# Mutating a nanobody against a DUF1828 domain-containing protein

Target, a DUF1828 domain-containing protein from Campylobacter bilis: MFICTKKDDCIKLSDGSETLRMLSLRGLDFDSEERLKDLQAIFYDFNIQKQNDDLFIFCKENELQARQANLIQAFVSINTI

Starting nanobody, numbered sequentially along the chain: QVQLQESGGGSVQAGGSLKLSCAASGRTDNIFNMGWFRQAPGQDREFVATIDPLGDTDYADSVKGRFTISRDNAKNTGYLQMNSLKPEDTAVYYCAALRAGYIRDPRTYDYWGQGTQVTVSS

This is the structural model for those sequences.
Amino acid sequence: MFICTKKDDCIKLSDGSETLRMLSLRGLDFDSEERLKDLQAIFYDFNIQKQNDDLFIFCKENELQARQANLIQAFVSINTI
Amino acid sequence: QVQLQESGGGSVQAGGSLKLSCAASGRTDNIFNMGWFRQAPGQDREFVATIDPLGDTDYADSVKGRFTISRDNAKNTGYLQMNSLKPEDTAVYYCAALRAGYIRDPRTYDYWGQGTQVTVSS
């Protein structure tokens, strides 16, 4: 489930910090240079931004369904690191 | 694909104010966050502030309450209003744009301006 915030014609979709929190519960951290590079590659592929543990993207309203599908794919990729 | 140009730097006495501007050109539909970083001599580039397309902001603790970041999406221009300036704010200020990555980490920003000098004398 995504947290959806809209202002004007821009939408922000967030995972509510769930993806990285769940990895942390599995004992995976993001401090190593190798893991940061793996995450950054996924972030580039899916236009993901990170603030603390929050992962999010921005899109226009007419892109919303496609971007939600892309986020699901991105979270799968992150969980397989 | 994106070019950033800063303006508005200069010299000011402590307690004074300056407003920096960052004009973006090129393929700006791929710009999501606009940010400001600064670098003093002999130091690493330091996060100052960032603003997302919805207008939500994040500030370094050292500038909260004194600096205000804003953006005009129609003009593809960001602004940094700097008030109550202190000598420790002296640095080259860089505008940057992020498509993807960590919003406070300069290493993940894709596009950078050339920098504008801000000097605050006591």
């Amino acid at each position: 489930m995504f947290i959806c915030t809209k202002k004007d014609d821009c939408i922000k979709l967030s995972d509510g910090s769930e993806t990285l929190r769940m990895l942390s519960l599995r004992g995976l951290d993001f401090d190593s240079e190798e893991r940061l590079k793996d995450l950054q590659a996924i972030f580039y592929d899916f236009n993901i931004q990170k603030q603390n543990d929050d992962l999010f993207i921005f899109c226009k309203e007419n892109e919303l369904q496609a971007r939600q599908a892309n986020l699901i794919q991105a979270f799968v990729s992150i969980n397989t690191i | 694909q994106v070019q950033l140009q800063e303006s508005g730097g200069g010299s000011v006495q402590a307690g004074g104010s300056l407003k920096l501007s960052c004009a973006a050109s090129g393929r700006t539909d791929n710009i999501f966050n606009m940010g400001w970083f600064r670098q003093a001599p002999g130091q690493d580039r330091e996060f100052v502030a960032t603003i997302d397309p919805l207008g939500d902001t994040d500030y370094a603790d050292s500038v909260k309450g004194r600096f205000t970041i804003s953006r005009d999406n129609a003009k593809n221009t960001g602004y940094l209003q700097m008030n109550s300036l202190k000598p420790e704010d002296t640095a080259v200020y860089y505008c940057a744009a992020l498509r993807a990555g960590y919003i406070r980490d300069p290493r993940t920003y894709d596009y950078w301006g050339q920098g504008t000098q801000v000097t605050v004398s006591s």

All structures here are models, and every effect on binding is a computed estimate that no experiment has tested.

## Round 1: Leu98 to Pro

Leu98, in the nanobody's CDR3, rests against target Gln49. How does proline compare?

Result: Predicted binding is unchanged, so the starting design remains the reference, the best design so far. Proline only grazes Gln49, suggesting that close packing here is dispensable.

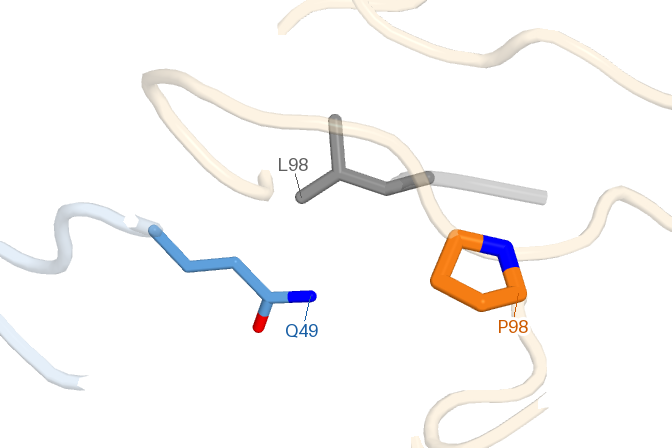
Leu98 to Pro beside target Gln49, with the old side chain gray, the new one orange and target residues blue. These views use one predicted model apiece and draw its polar contacts as dashes; the text follows the consensus of the predictions, so the two can differ.

## Round 2: Ile103 to Asn

CDR3's Ile103 forms a backbone-to-backbone hydrogen bond with target Lys50 and leans on Gln51. What does polar asparagine do?

Result: It ranks level with the reference and is not kept. Asparagine preserves both contacts, so a hydrophobic side chain seems unnecessary.

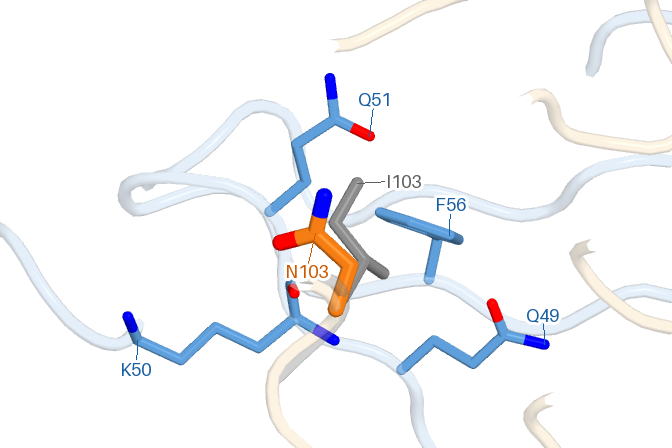
Ile103 to Asn with target Lys50 and Gln51.

## Round 3: Arg99 to Asp and Ile103 to Phe

Arg99, in CDR3, lies against target Tyr44 and hydrogen-bonds to its backbone and to Asn47. What happens when its charge is reversed and Ile103, beside target Lys50 and Gln51, becomes aromatic?

Result: The pair ranks worse and is dropped. The model cannot place the nanobody reliably, so the contacts offer no explanation, and either mutation could be responsible.

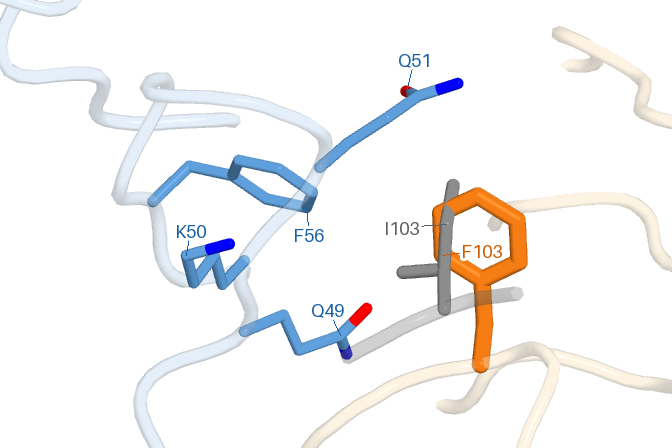
Ile103 to Phe with target Gln49, Lys50, Gln51 and Phe56.

## Round 4: Asn33 to Gly and Asp58 to Leu

Asn33 in CDR1 hydrogen-bonds to target Gln49, and Asp58 in CDR2 to target Gln51. What follows from replacing both polar side chains?

Result: The prediction is about even, and the reference stands. Both hydrogen bonds go, but Leu58 settles against Gln51 and nanobody Leu98 gains a backbone hydrogen bond to Gln49, which may compensate.

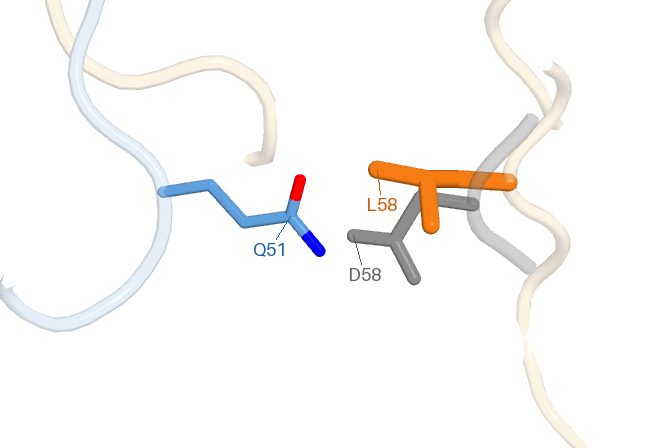
Asp58 to Leu beside target Gln51.

## Round 5: Asp58 to Glu and Gly101 to Phe

Asp58 hydrogen-bonds to target Gln51, while CDR3's Gly101 pairs its backbone with those of target Ile48 and Lys50. How do larger residues fare?

Result: They are predicted to weaken binding and are discarded. Both keep their hydrogen bonds, and Phe101 reaches target Leu36, Phe43 and Lys50. However, nanobody Arg99 loses its bond to the Tyr44 backbone, and Asp52 its salt bridge to target Lys12. The ring may shift the loop, though its effect is not isolated.

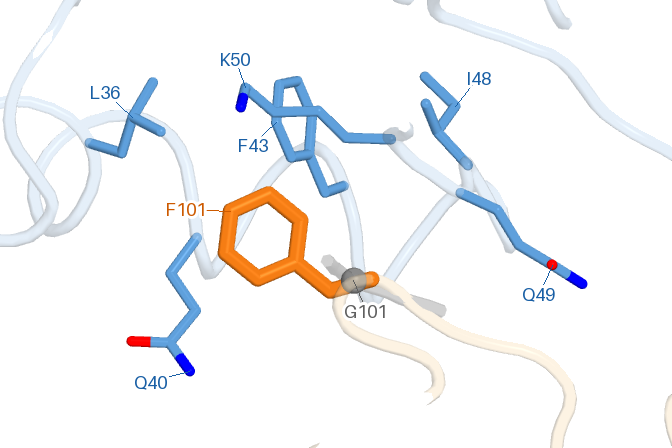
Gly101 to Phe among target Leu36, Phe43, Ile48 and Lys50.

## Round 6: Pro53 to Gly

Pro53, in CDR2, sits against target Phe58. What does flexible glycine change?

Result: Predicted binding holds steady, and proline stays. Glycine merely brushes target Cys10 and Phe58, so the proline ring probably contributes little.

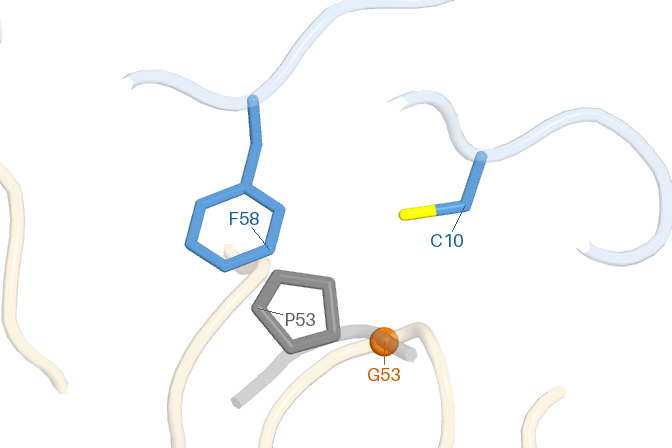
Pro53 to Gly near target Cys10 and Phe58.

## Round 7: Tyr102 to Ala

Tyr102, in CDR3, contacts target Leu36, Phe43 and Lys50. What is the effect of trimming it to alanine?

Result: Alanine comes out ahead in the prediction, and this design becomes the reference. Only a faint contact with Lys50 remains. Lost contacts do not explain a gain; perhaps the ring hindered the seating of the loop.

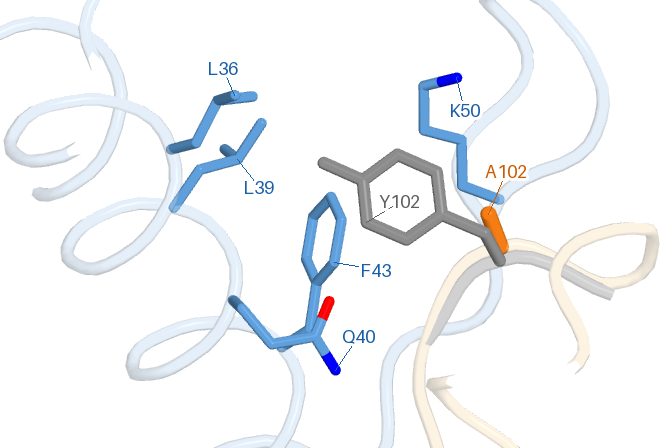
Tyr102 to Ala with target Leu36, Phe43 and Lys50.

## Round 8: Arg99 to Asn and Asp110 to Glu

Arg99 hydrogen-bonds to the target's Tyr44 backbone and Asn47, while CDR3's Asp110 just skims Tyr44. How does shortening one and lengthening the other play out?

Result: Predicted binding is reduced, so neither is kept. Asn99 hardly reaches Asn47 and Gln49, Glu110 has no stable target contact, and nanobody Ala100 leaves Tyr44. Losing arginine's reach is the likelier cause.

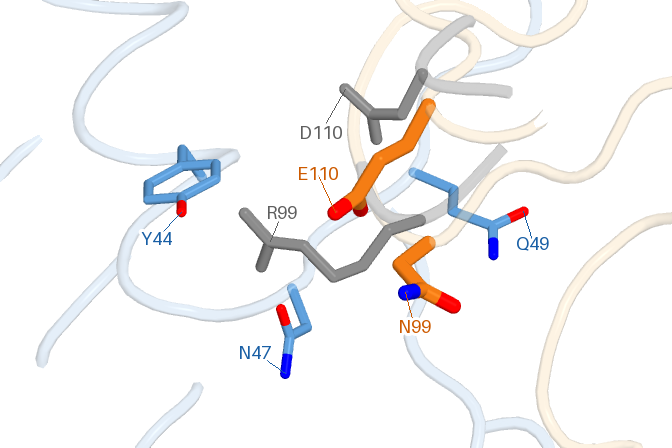
Arg99 to Asn and Asp110 to Glu near target Tyr44, Asn47 and Gln49.

## Round 9: Leu98 to Ile

Leu98 lies against target Gln49. What does its isomer do there?

Result: The two rank alike, and leucine stays. Like proline, isoleucine loosens the Gln49 contact at no apparent cost.

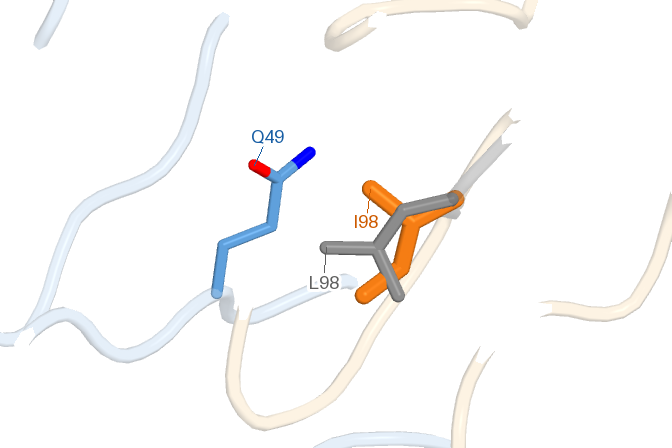
Leu98 to Ile beside target Gln49.

## Round 10: Gly101 to Asn

Gly101 hydrogen-bonds to the backbones of target Ile48 and Lys50. How does a modest polar side chain fare here?

Result: It ranks far worse and is rejected. No dependable binding pose emerges. The pairing may rely on glycine's small size or its freedom to adopt unusual backbone angles.

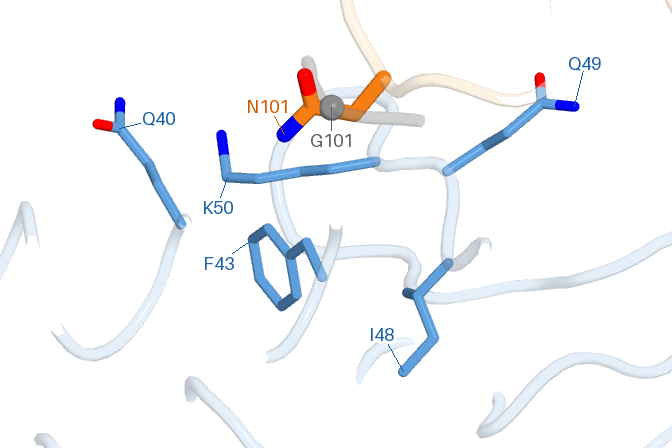
Gly101 to Asn with target Phe43, Ile48 and Lys50.

## Round 11: Gly101 to Tyr

What about an aromatic ring on the same residue, where it pairs with target Ile48 and Lys50?

Result: Tyrosine is predicted to diminish binding sharply, and glycine stays. The pose is again uncertain. Together with the asparagine and phenylalanine designs, this suggests that side chains are poorly accommodated here.

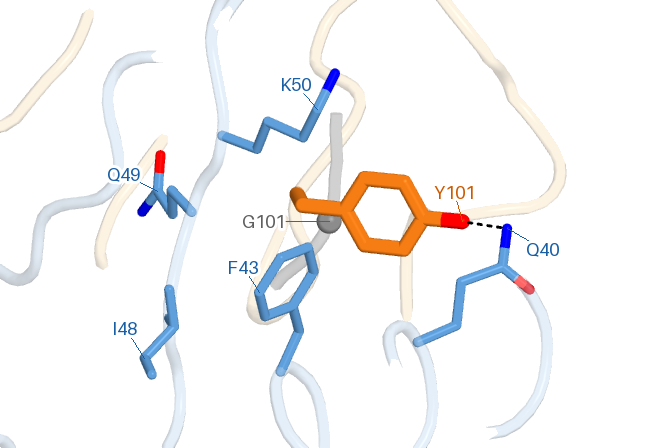
Gly101 to Tyr with target Phe43, Ile48 and Lys50.

## Round 12: Asn33 to Tyr and Asp56 to Trp

Asn33 hydrogen-bonds to target Gln49, and in the reference CDR2's Asp56 forms a salt bridge with target Lys12. What do aromatics at both sites bring?

Result: The pair comes out far behind in the prediction and is dropped. Tyr33 presses against target Gln49, Phe56 and Phe58, while Trp56 finds no lasting partner. The added packing apparently cannot replace the lost polar bonds, though neither mutation can be singled out.

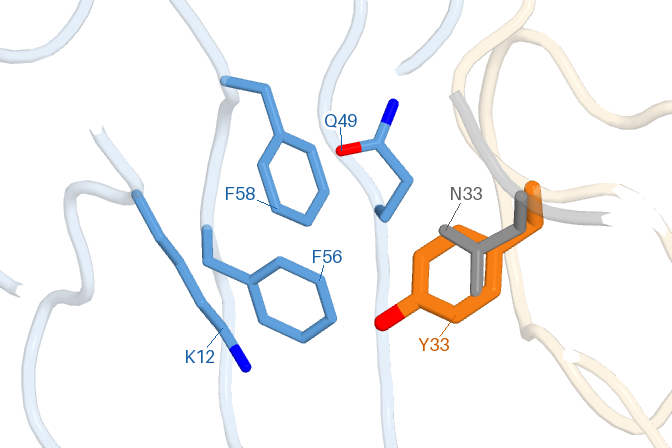
Asn33 to Tyr among target Gln49, Phe56 and Phe58.

## Round 13: Leu98 to Tyr

Leu98 contacts target Gln49 through a nonpolar side chain. How does a ring bearing a hydroxyl compare?

Result: Predicted binding is greatly reduced, so leucine remains. Tyrosine hydrogen-bonds to Gln49, but nanobody Arg99 loses its bonds to the Tyr44 backbone and Asn47, and the Asp52 salt bridge to target Lys12 breaks. Since smaller replacements are tolerated, bulk probably displaces the neighboring arginine.

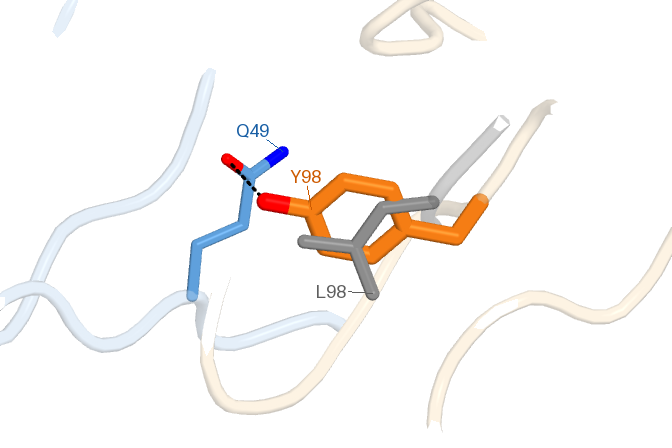
Leu98 to Tyr beside target Gln49.

## Round 14: Pro53 to Leu and Leu98 to Gln

In the reference, Pro53 touches target Cys10 and Phe58, and Leu98 touches Gln49. What does this double mutation do?

Result: Predicted binding is essentially unchanged, and the reference stands. Leu53 keeps proline's contacts, while Gln98 drifts to the edge of Gln49. Both positions seem to accept medium-sized side chains.

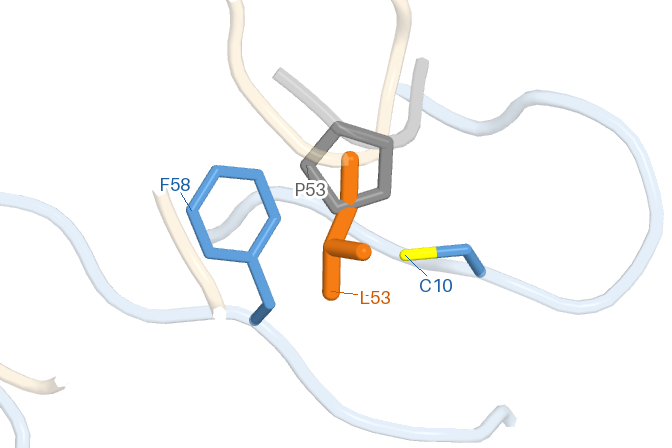
Pro53 to Leu with target Cys10 and Phe58.

## Round 15: Asn33 to Gln

Asn33 offers its amide to target Gln49. What difference does an extra methylene make?

Result: Glutamine is predicted to strengthen binding and joins Ala102 in the reference. The hydrogen bond persists, and nanobody Arg99 gains a backbone bond to Gln49, although Asp52 loses its salt bridge to target Lys12. The longer side chain may let CDR3 settle more favorably.

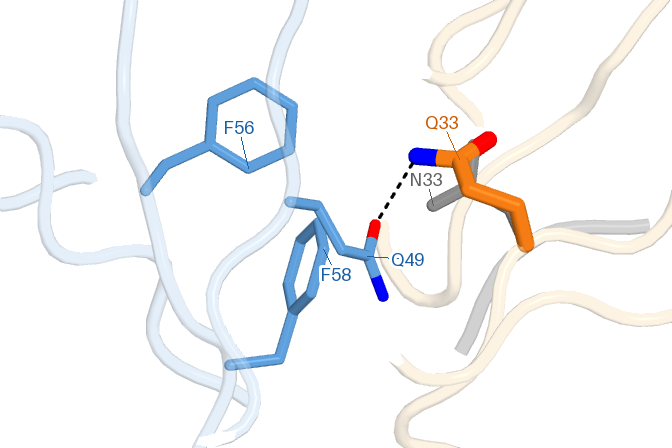
Asn33 to Gln with target Gln49, Phe56 and Phe58.

## Round 16: Pro53 to Tyr and Ala102 to Asp

Pro53 rests against target Cys10 and Phe58, and Ala102 scarcely meets target Lys50. How do a ring and a negative charge fare, respectively?

Result: Predicted binding is improved, and both enter the reference. Tyr53 lies against target Asp8 and Cys10 and hydrogen-bonds to Asp8. Asp102 forms a salt bridge with Lys50, and nanobody Asp52 regains its bridge to Lys12. Each mutation plausibly helps by pairing with a charged target residue, but the credit cannot be divided.

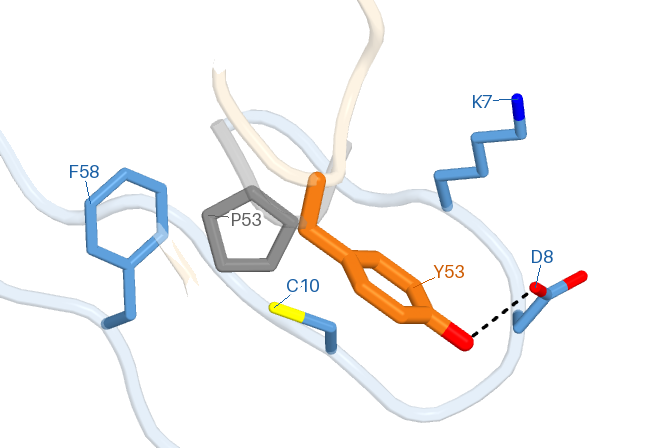
Pro53 to Tyr with target Asp8, Cys10 and Phe58.

## Round 17: Ile103 to His

Ile103 pairs with the target's Lys50 backbone and leans on Gln51. What happens with histidine?

Result: It ranks worse and is set aside. Its own contacts survive, but the hydrogen bonds from nanobody Gln33 to Gln49 and Asp58 to Gln51 vanish. Asparagine also cost the latter without penalty, so ring bulk or the loosening of Gln33 may matter more.

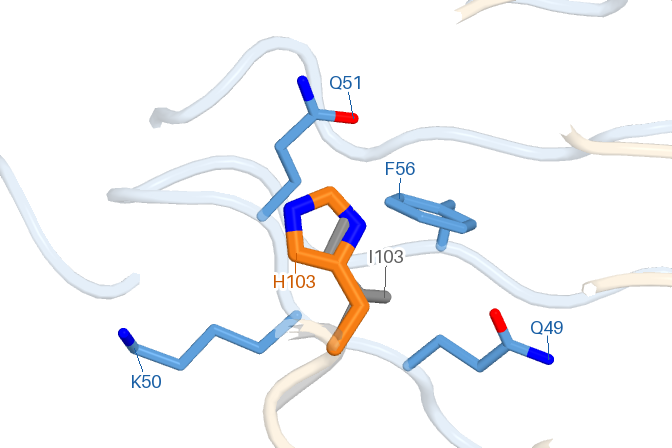
Ile103 to His with target Gln49, Lys50 and Gln51.

## Round 18: Asp56 to Trp and Arg99 to Tyr

Asp56 forms a salt bridge with target Lys12, and Arg99 now hydrogen-bonds to target Tyr44, Asn47 and Gln49. What follows when both charged residues become aromatic?

Result: The design comes out behind in the prediction and is not kept. Trp56 only brushes Lys12 and Gln51. Tyr99 still touches Tyr44 but hydrogen-bonds only to Asn47, and nanobody Gln33 and Tyr53 lose their bonds to Gln49 and Asp8. The thinner polar network is a likely cause, with either mutation possibly to blame.

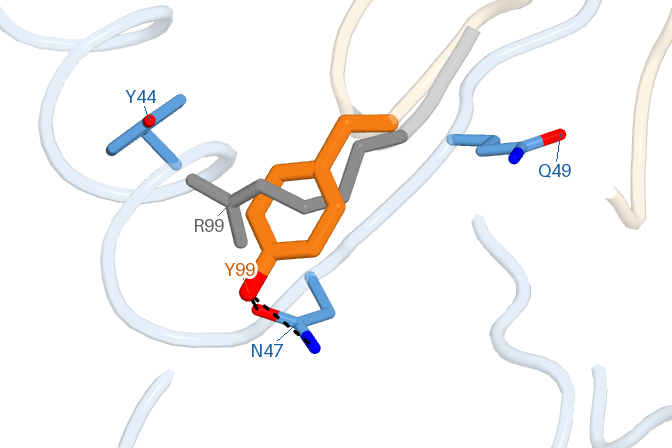
Arg99 to Tyr with target Tyr44, Asn47 and Gln49.

## Round 19: Phe32 to Ala

Phe32, in CDR1, contacts target Cys10 and Phe58. What does removing its ring do?

Result: The ranking barely moves, and phenylalanine stays. Alanine still touches Phe58, so the contact with Cys10 appears expendable.

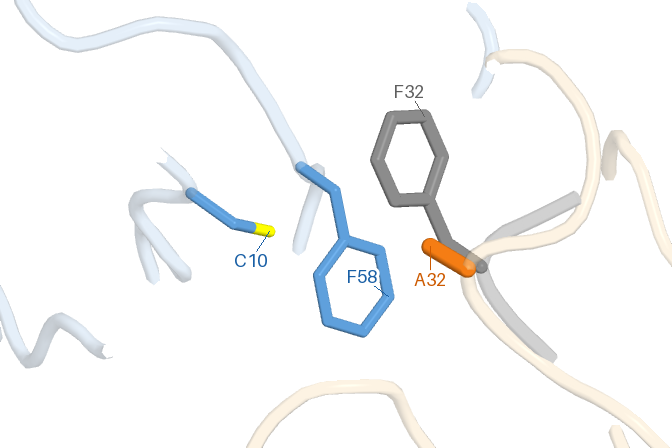
Phe32 to Ala with target Cys10 and Phe58.

## The best design

The round 16 design, carrying Gln33, Tyr53 and Asp102, is the overall best. It ranks far better than the start, and its interface is modeled with confidence.

Final sequence: QVQLQESGGGSVQAGGSLKLSCAASGRTDNIFQMGWFRQAPGQDREFVATIDYLGDTDYADSVKGRFTISRDNAKNTGYLQMNSLKPEDTAVYYCAALRAGDIRDPRTYDYWGQGTQVTVSS

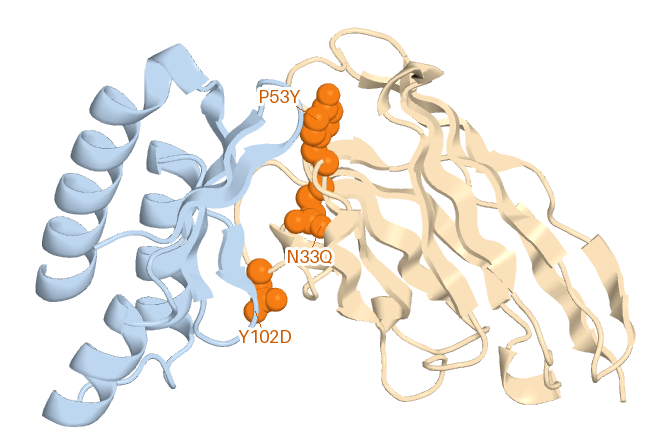
The final complex, with the target pale blue, the nanobody pale orange and side chains that differ from the start as orange spheres.

## What this target wants from a binder

The predictions favor a CDR3 that pairs its backbone with target Ile48 and Lys50, using glycine at 101 and a non-aromatic residue such as isoleucine or asparagine at 103. They also favor keeping nanobody Arg99 against the target's helical Tyr44 and nearby Asn47: every design replacing it ranks worse, though each carries a second mutation.

Around this core, the preferred partners are mostly polar. Nanobody Gln33 meets target Gln49, and Asp52 and Asp56 meet Lys12, although the Asp52 bridge can be lost without penalty. Tyr53 and Asp102, supported only as a pair, engage target Asp8 and Lys50. Nanobody positions 32 and 53 tolerate small residues, and 98 accepts several of modest size.

The predictions disfavor side chains at 101, tyrosine at 98 or 102, histidine at 103, and combinations that trade polar bonds at 33, 56 or 99 for aromatic packing. On this surface, added contact can come at the expense of the hydrogen bonds around it.